Scientist: The starting design is a 92-residue minibinder against a lipocalin-like domain-containing protein from Bacteroidota.

The target sequence is: MKSFLKYLIPIASIMMLTTLMSIAENPEKKLEGSWKESVWEYEKVDKNDTKNSDFKHISSYVKQIASQNLIIHKAEKWIFLPNQKLILKGEKTTKEISWSIKGRGNILELKYGNDNIEHYNLTELSNDKLVLNFNSDTELRGIARLTFEKNK

The starting binder is: SLLIKMMKIVIKMMKKRLKAARIAIKQWKHDLKDLEEVEKKTGSDRDKRVIKKGKKAIKFQEMLEKILAKLLKKMLKELKEQEEKEAAEANN

Predicted starting complex, target first:
């Protein structure tokens, strides 16, 4: 009787804490819908630059080189569907791929076929903004940053 | 009795929460391993910080899971004692 009551507060506290730690907002729901590519930016990795992130807009030429071997090459509109399907639309191309969220919302995984798996750092996700980072292993070696805006 | 019914409800909720916590820990460890593999390729200071925070969060969740498991064990003992007590009273 008294023993049961003295355990109620610790039990409620622990269950609340474990619930809060386990309840992530559902990033899949925020991603679902249509996103339009807004800007590509690039930051060169430099040991001597420790003060600010120095992301710069990149030219169309640099964008094409940075993306030429990626699943997302020439994709300008991204449509996330509920069943982990992603439609990538370019000017004249349409590609259907698989997507999933890993790393407790920190990684977007894209799969095309059996052999193409790409990981993107999901650095920002809100109802109207999506930001992905990935390491460019082109000549300049740096971090590419892709910003999307949700259609409508 | 009402008390035994309430204790059984709390124990059921604790078992359900504990199972969910263990599943979440396993999933989080798997996802963190994937992020570590990405960080090895990138050398990203951002990824290093996310991994460090993730490891701390896993340790904290493991601590909470252990505490919940201990409390569940104590509640199961209390339920057994209460059931025996009420059975003894019914024999009067």
């Amino acid at each position: 009787m008294k023993s049961f009551l003295k355990y109620l507060i610790p039990i409620a506290s622990i269950m609340m804490l474990t619930t809060l730690m386990s309840i992530a907002e559902n990033p899949e729901k925020k991603l679902e819908g249509s996103w339009k590519e807004s800007v590509w930016e690039y930051e060169k990795v430099d040991k001597n630059d420790t003060k600010n992130s120095d992301f710069k807009h990149i030219s169309s030429y640099v964008k094409q080189i940075a993306s030429q071997n990626l699943i997302i090459h020439k994709a300008e509109k991204w449509i996330f569907l509920p069943n982990q399907k992603l439609i990538l639309k370019g000017e004249k191309t349409t590609k259907e791929i698989s997507w999933s969220i890993k790393g407790r919302g920190n990684i977007l995984e894209l799969k095309y076929g059996n052999d193409n798996i790409e990981h993107y750092n999901l650095t920002e996700l809100s109802n109207d903004k999506l930001v992905l980072n990935f390491n460019s292993d082109t000549e300049l070696r740096g971090i590419a940053r892709l910003t999307f805006e949700k259609n409508k | 009795s009402l008390l035994i019914k309430m204790m059984k409800i709390v124990i059921k909720m604790m078992k359900k929460r504990l199972k969910a916590a263990r599943i979440a820990i396993k999933q989080w460890k798997h996802d963190l391993k994937d992020l570590e593999e990405v960080e090895k390729k990138t050398g990203s200071d951002r990824d290093k910080r996310v991994i460090k925070k993730g490891k701390k969060a896993i340790k904290f969740q493991e601590m909470l899971e252990k505490i919940l498991a201990k409390l569940l064990k104590k509640m199961l003992k209390e339920l057994k004692e209460q059931e025996e007590k009420e059975a003894a009273e019914a024999n009067n």

How does it sit?

Colleague: Its two helices lie along the target's largely hydrophobic N-terminal helix, from F4 to S22. The end where they join meets a more polar target patch, including K102 to R104, N106, I107 and N121. Every structure here, and every gain, loss or neutral effect, is a computational estimate rather than a measurement.

Scientist: Binder L35, in the first helix, rests against target I107. Is the L35→R variant worth pursuing for binding?

Colleague: No, it is predicted to bind worse, and it has no reliable placement on the target. Arginine may be too long or too charged for this spot. The parent sequence stays.

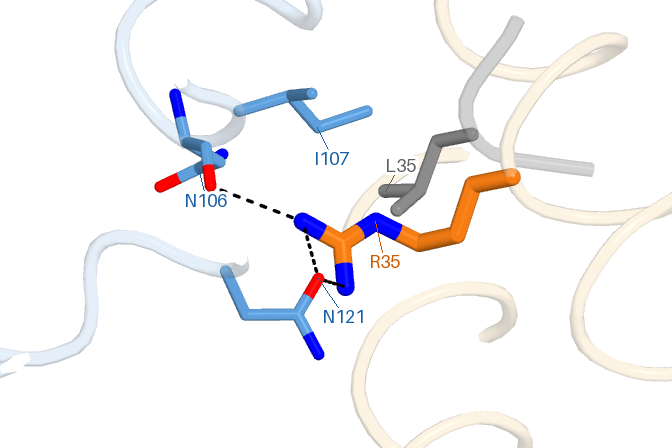
L35→R, with the old side chain gray, the new one orange, and target N106, I107 and N121 blue. Dashes in these pictures mark polar contacts in a single prediction; only those that persist from model to model count as bonds in the text.

Scientist: Binder Q61, in the second helix, touches target M21. With Q61→L, does the binder become less sticky?

Colleague: No, it is predicted to become stickier. Leucine contacts target T18 as well as M21, and binder W28 gains a hydrogen bond to the M21 backbone. A nonpolar side chain probably suits this methionine better than an amide does. This becomes the parent sequence.

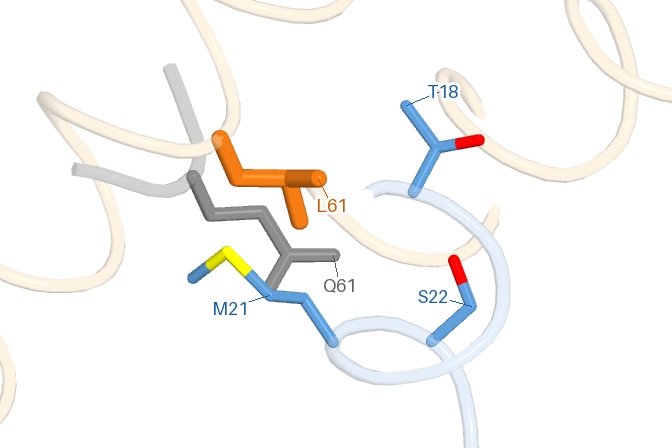
Q61→L beside target T18, M21 and S22.

Scientist: Binder D47, early in the second helix, hydrogen-bonds to target N121. Would you estimate that D47→L improves, impairs or maintains binding?

Colleague: It likely improves it, by the prediction. Leucine lies against N121 without the hydrogen bond, perhaps sparing the cost of stripping water from a charged group. The substitution is carried forward.

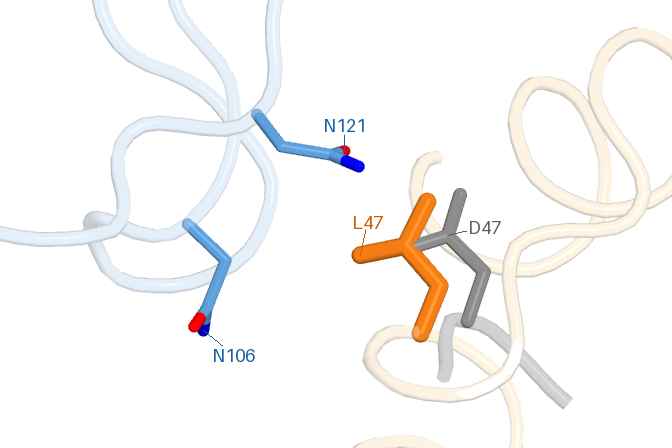
D47→L near target N106 and N121.

Scientist: In the first helix, binder R17 lies along target M15, T18 and T19, hydrogen-bonding to T19. Say we engineer in R17→M. Gain, loss or no real change?

Colleague: A predicted loss. Methionine keeps M15 and T18 but loses T19, and binder L61 and L64 lose touch with target T18. Arginine's polar tip seems to matter alongside its greasy stem, so R17 stays.

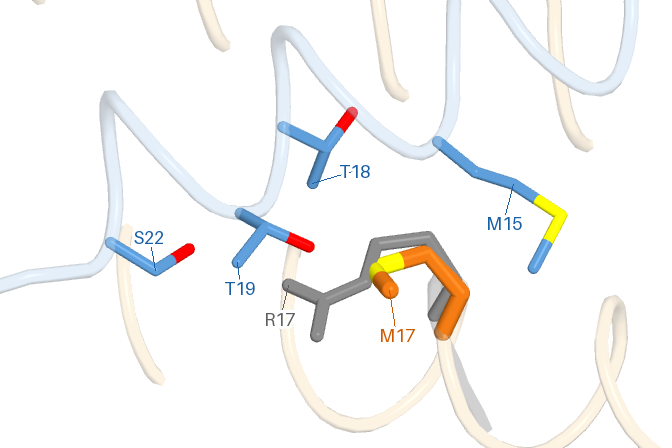
R17→M with target M15, T18, T19 and S22.

Scientist: Binder I67, in the second helix, sits against target I14. What does I67→W do to binding?

Colleague: It weakens predicted binding. Despite its size, tryptophan only grazes I14, suggesting that the broad ring cannot settle where the compact isoleucine does. The parent sequence is unchanged.

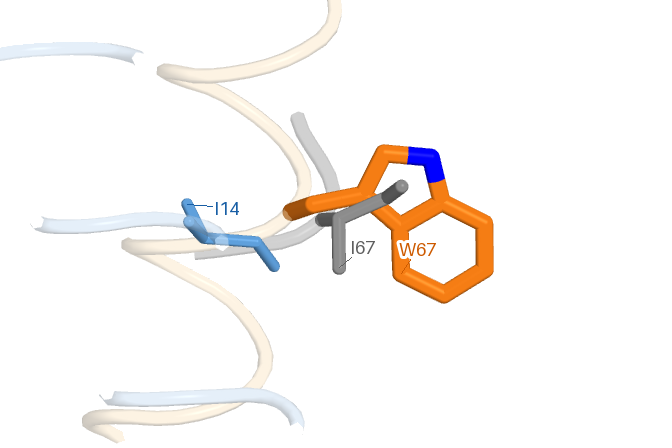
I67→W next to target I14.

Scientist: Binder V10, in the first helix, nestles against target F4 and I11. Is V10→K worth pursuing?

Colleague: No, it is predicted to bind far worse, with no dependable bound arrangement. The likely problem is a charge placed among hydrophobic side chains with nothing to compensate for it. Valine stays.

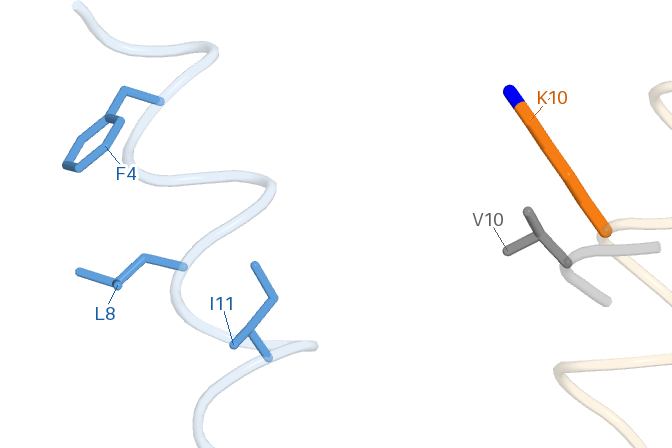
V10→K among target F4, L8 and I11.

Scientist: Further along that helix, binder A24 touches target S22. Does A24→E make the binder less sticky?

Colleague: No, it is modelled as about equally sticky. Glutamate keeps the S22 contact and forms a salt bridge with target R104, but binder W28 loses its hydrogen bond to the target M21 backbone. The two effects may cancel, and the substitution is not kept.

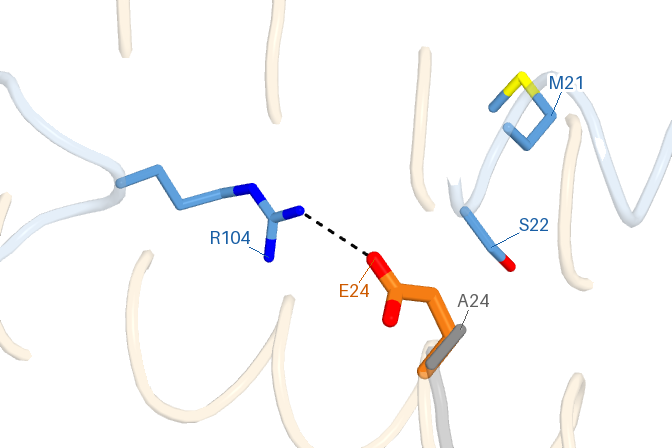
A24→E with target M21, S22 and R104.

Scientist: Binder K41, late in the first helix, only brushes target H119. Should K41→S improve, impair or maintain binding?

Colleague: It is expected to maintain it. Serine makes no lasting target contact, and the lysine probably contributes little to begin with. The parent sequence keeps K41.

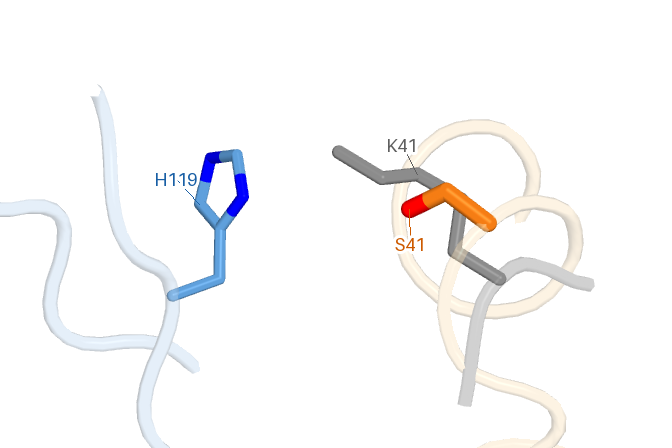
K41→S and target H119.

Scientist: Binder E78, far along the second helix, lies against target Y7. Say we put in E78→L. Gain, loss or no real change?

Colleague: A computed gain. Leucine contacts target S3 and Y7, while binder L71 takes over a Y7 contact from binder M75. A hydrocarbon side chain plausibly suits the aromatic ring better than a carboxylate does. This is the new parent sequence.

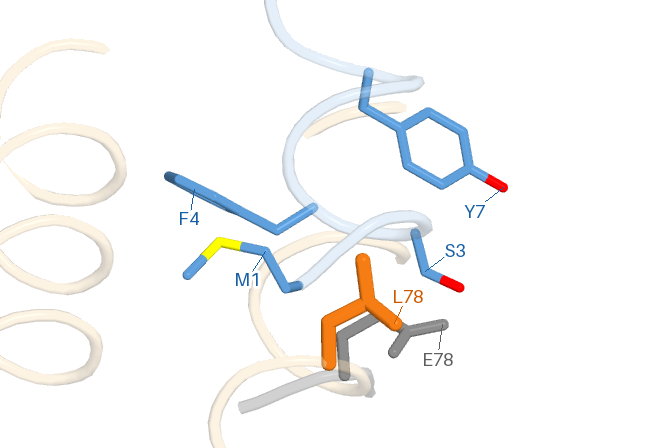
E78→L near target M1, S3, F4 and Y7.

Scientist: Binder R17 now touches target M15 and hydrogen-bonds to T18, T19 and S22, while binder F60, in the second helix, meets target M21. What do R17→I and F60→L do together?

Colleague: They weaken predicted binding, so neither is kept. Isoleucine touches target M15 and T18, and leucine still meets M21, but the arginine's hydrogen bonds vanish. That loss is a plausible cause, as with R17→M, though the share due to F60→L is unknown.

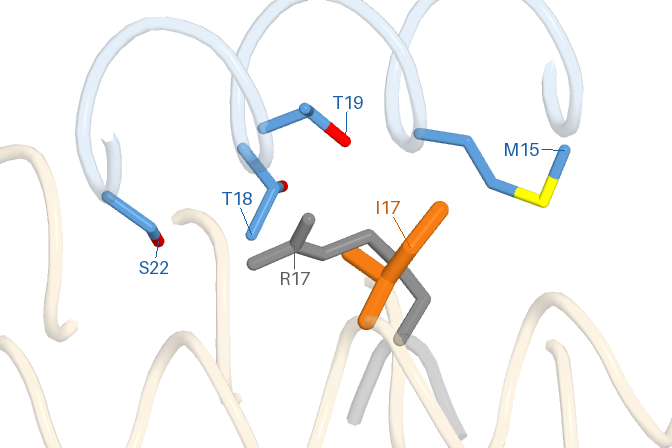
R17→I with target M15, T18, T19 and S22.

Scientist: Binder R46, at the start of the second helix, touches target T123 and hydrogen-bonds to N106 and the L122 backbone. Is R46→V worth pursuing when paired with F60→R, at the contact with target M21?

Colleague: No, the pair is predicted to bind worse and is set aside. Valine only skims target N121, T123 and N133. The new arginine still meets M21, but binder R17 loses its hydrogen bonds to target T18 and S22. Either substitution could be responsible.

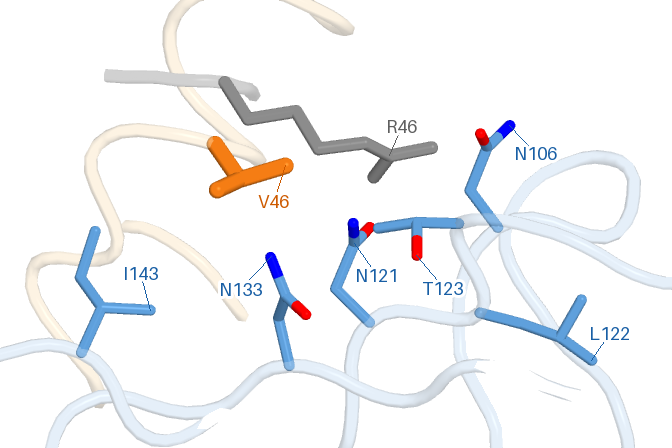
R46→V near target N106, N121, L122, T123 and N133.

Scientist: Binder L78 contacts target S3 and Y7. With L78→Q, does the binder become less sticky?

Colleague: Yes, less sticky in the prediction. Glutamine loses Y7 and scarcely reaches target S3 and F4. With glutamate also ranking below leucine, this position appears to prefer a nonpolar side chain. L78 remains.

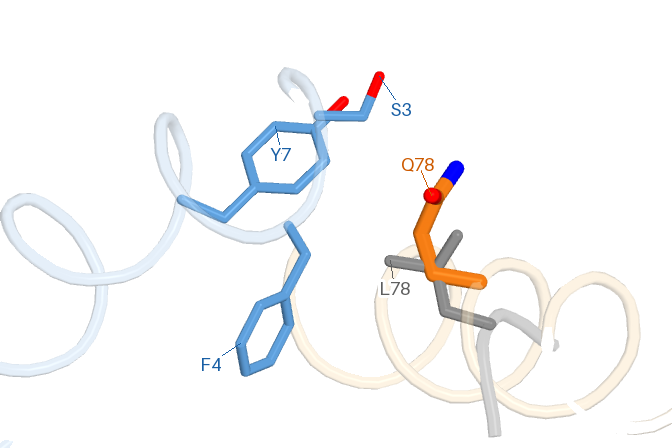
L78→Q beside target S3, F4 and Y7.

Scientist: Back to binder R46 and its contacts with target N106, L122 and T123. Estimate whether R46→Y improves, impairs or maintains binding.

Colleague: It likely maintains it, as modelled. Tyrosine also hydrogen-bonds to N106 and lies across target N121 and T123, so a long side chain with a polar tip may suffice, charged or not. The parent sequence retains arginine.

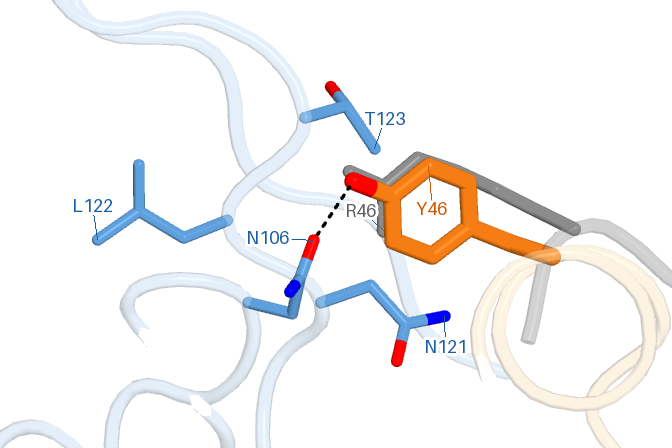
R46→Y with target N106, N121, L122 and T123.

Scientist: In the first helix, binder D34 touches target K102, and binder L35 now touches target G103, N106 and I107. Say we combine D34→E and L35→N. Gain, loss or no real change?

Colleague: A predicted gain, and both enter the parent sequence. Each new side chain hydrogen-bonds to the G103 backbone, and glutamate keeps the K102 contact, although binder R46 loses its bond to target N106. Satisfying the loop's exposed backbone probably helps, but neither substitution can be credited alone.

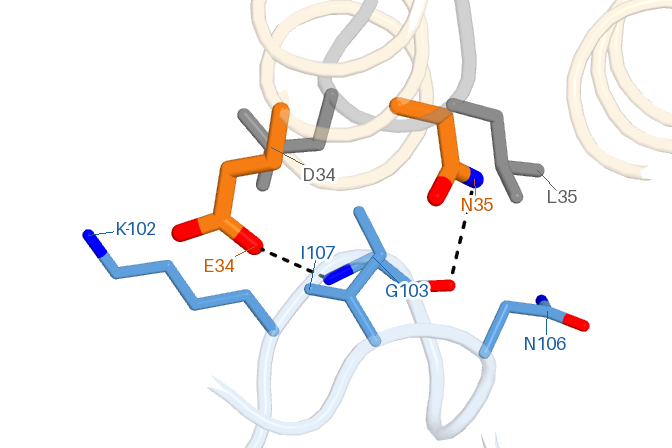
D34→E and L35→N with target K102, G103, N106 and I107.

Scientist: Binder E34 holds that K102 and G103 stretch of the target, and binder V50, in the second helix, touches target N106. What do E34→I and V50→L do to binding?

Colleague: They greatly weaken it in the prediction and are dropped. The K102 and N106 contacts persist, but isoleucine cannot hydrogen-bond to G103, and binder N35 loses its own bond there. That may explain the fall, though the bulkier leucine could contribute.

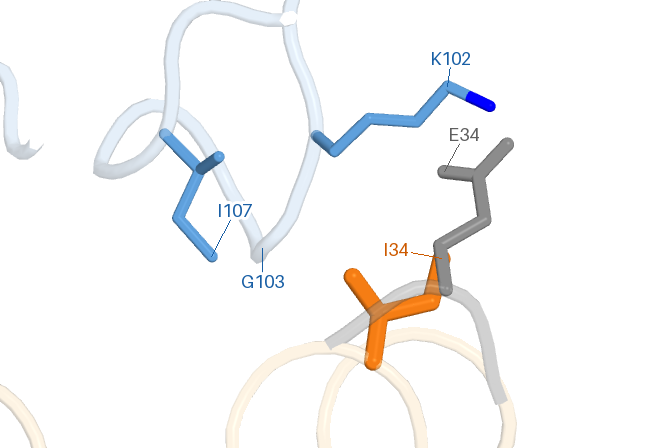
E34→I near target K102, G103 and I107.

Scientist: Binder M14, in the first helix, rests on target I11, while binder A57, in the second, hardly reaches target M21. Is a variant with M14→R and A57→I worth pursuing?

Colleague: No, it is computed to bind far worse. Neither new residue holds a steady target contact, and the binder shifts, with its L3 and M7 leaving target F4. A charge on the hydrophobic face, crowding by isoleucine, or both could be the cause. The parent sequence stands.

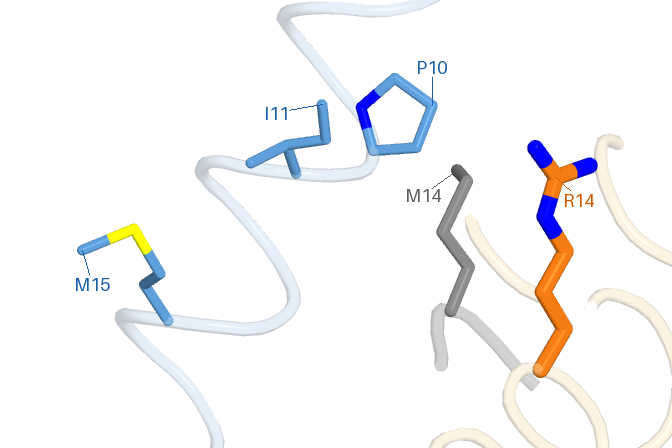
M14→R with target P10, I11 and M15.

Scientist: Binder W28, in the first helix, leans on target R104 and hydrogen-bonds to the M21 backbone, while binder N35 bonds to target G103. Do W28→L and N35→S together make the binder less sticky?

Colleague: Yes, it is predicted to be far less sticky, so neither is kept. Leucine still touches R104 but lacks tryptophan's ring NH, and serine only grazes target G103 and I107. Binder D31 also loses a salt bridge with R104. The lost polar links probably matter, though the two substitutions cannot be separated.

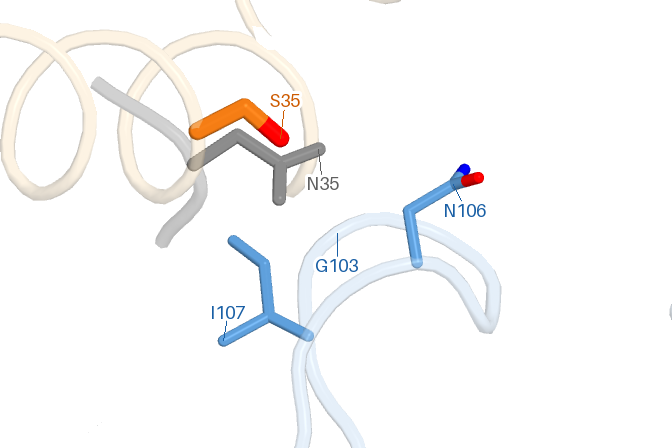
N35→S beside target G103, N106 and I107.

Scientist: Binder A24 still sits against target S22. Would A24→Q improve, impair or maintain binding?

Colleague: It is expected to impair it, so alanine stays. Glutamine keeps S22 and hydrogen-bonds to the target M21 backbone, while binder W28 loses its bond there. Glutamate displaces the same bond, but may make up for it with a salt bridge that glutamine cannot form.

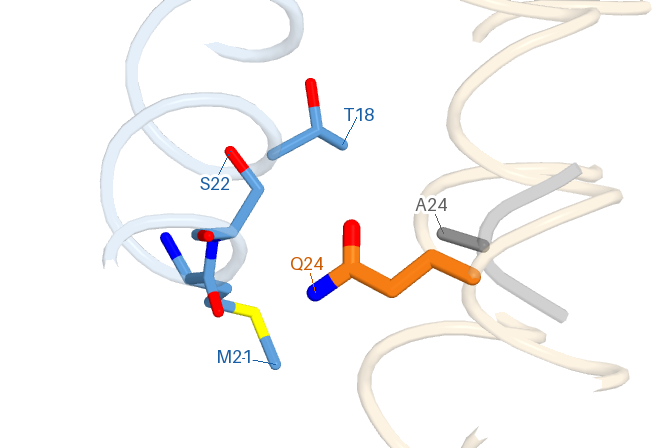
A24→Q with target T18, M21 and S22.

Scientist: Which variant ranks best overall?

Colleague: The one carrying D34→E, L35→N, D47→L, Q61→L and E78→L. Its predicted binding is far better than that of the starting design, and its interface is modelled with confidence.

Its sequence is: SLLIKMMKIVIKMMKKRLKAARIAIKQWKHDLKENEEVEKKTGSDRLKRVIKKGKKAIKFLEMLEKILAKLLKKMLKLLKEQEEKEAAEANN

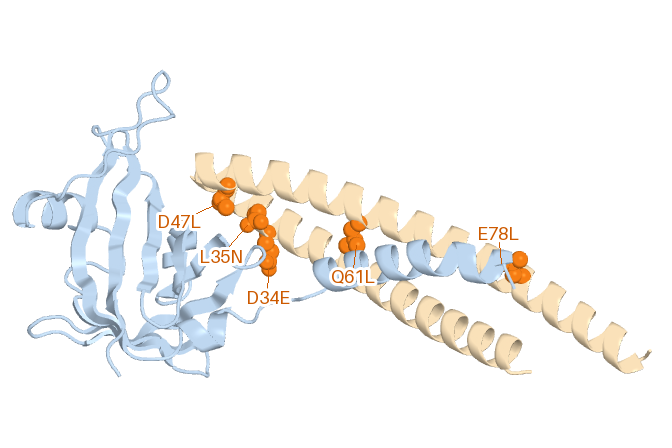
The whole final complex, with the target pale blue, the binder pale orange and the side chains that differ from the start as orange spheres.

Scientist: So what does this target want from a binder?

Colleague: Along the target's N-terminal helix, the predictions favor a hydrophobic face of moderately sized side chains: binder V10 and M14 at target I11, binder I67 at target I14, binder L61 at target T18 and M21, and binder L78 at target Y7. They also prefer leucine to aspartate at binder position 47, over the target's strands.

Where the target offers hydroxyls or exposed backbone, they favor hydrogen-bond partners: binder R17 for target T18, T19 and S22, binder W28 for the target M21 backbone, and binder E34 and N35 for target G103. The evidence for those last three comes mainly from paired substitutions. Binder position 41 tolerates serine, and position 46 tolerates tyrosine.

The predictions argue against charge in the hydrophobic face, arginine at binder position 35, tryptophan at 67 and glutamine at 24. They also disfavor swapping the hydrogen-bonding side chains at 17, 28 and 34 for purely greasy ones.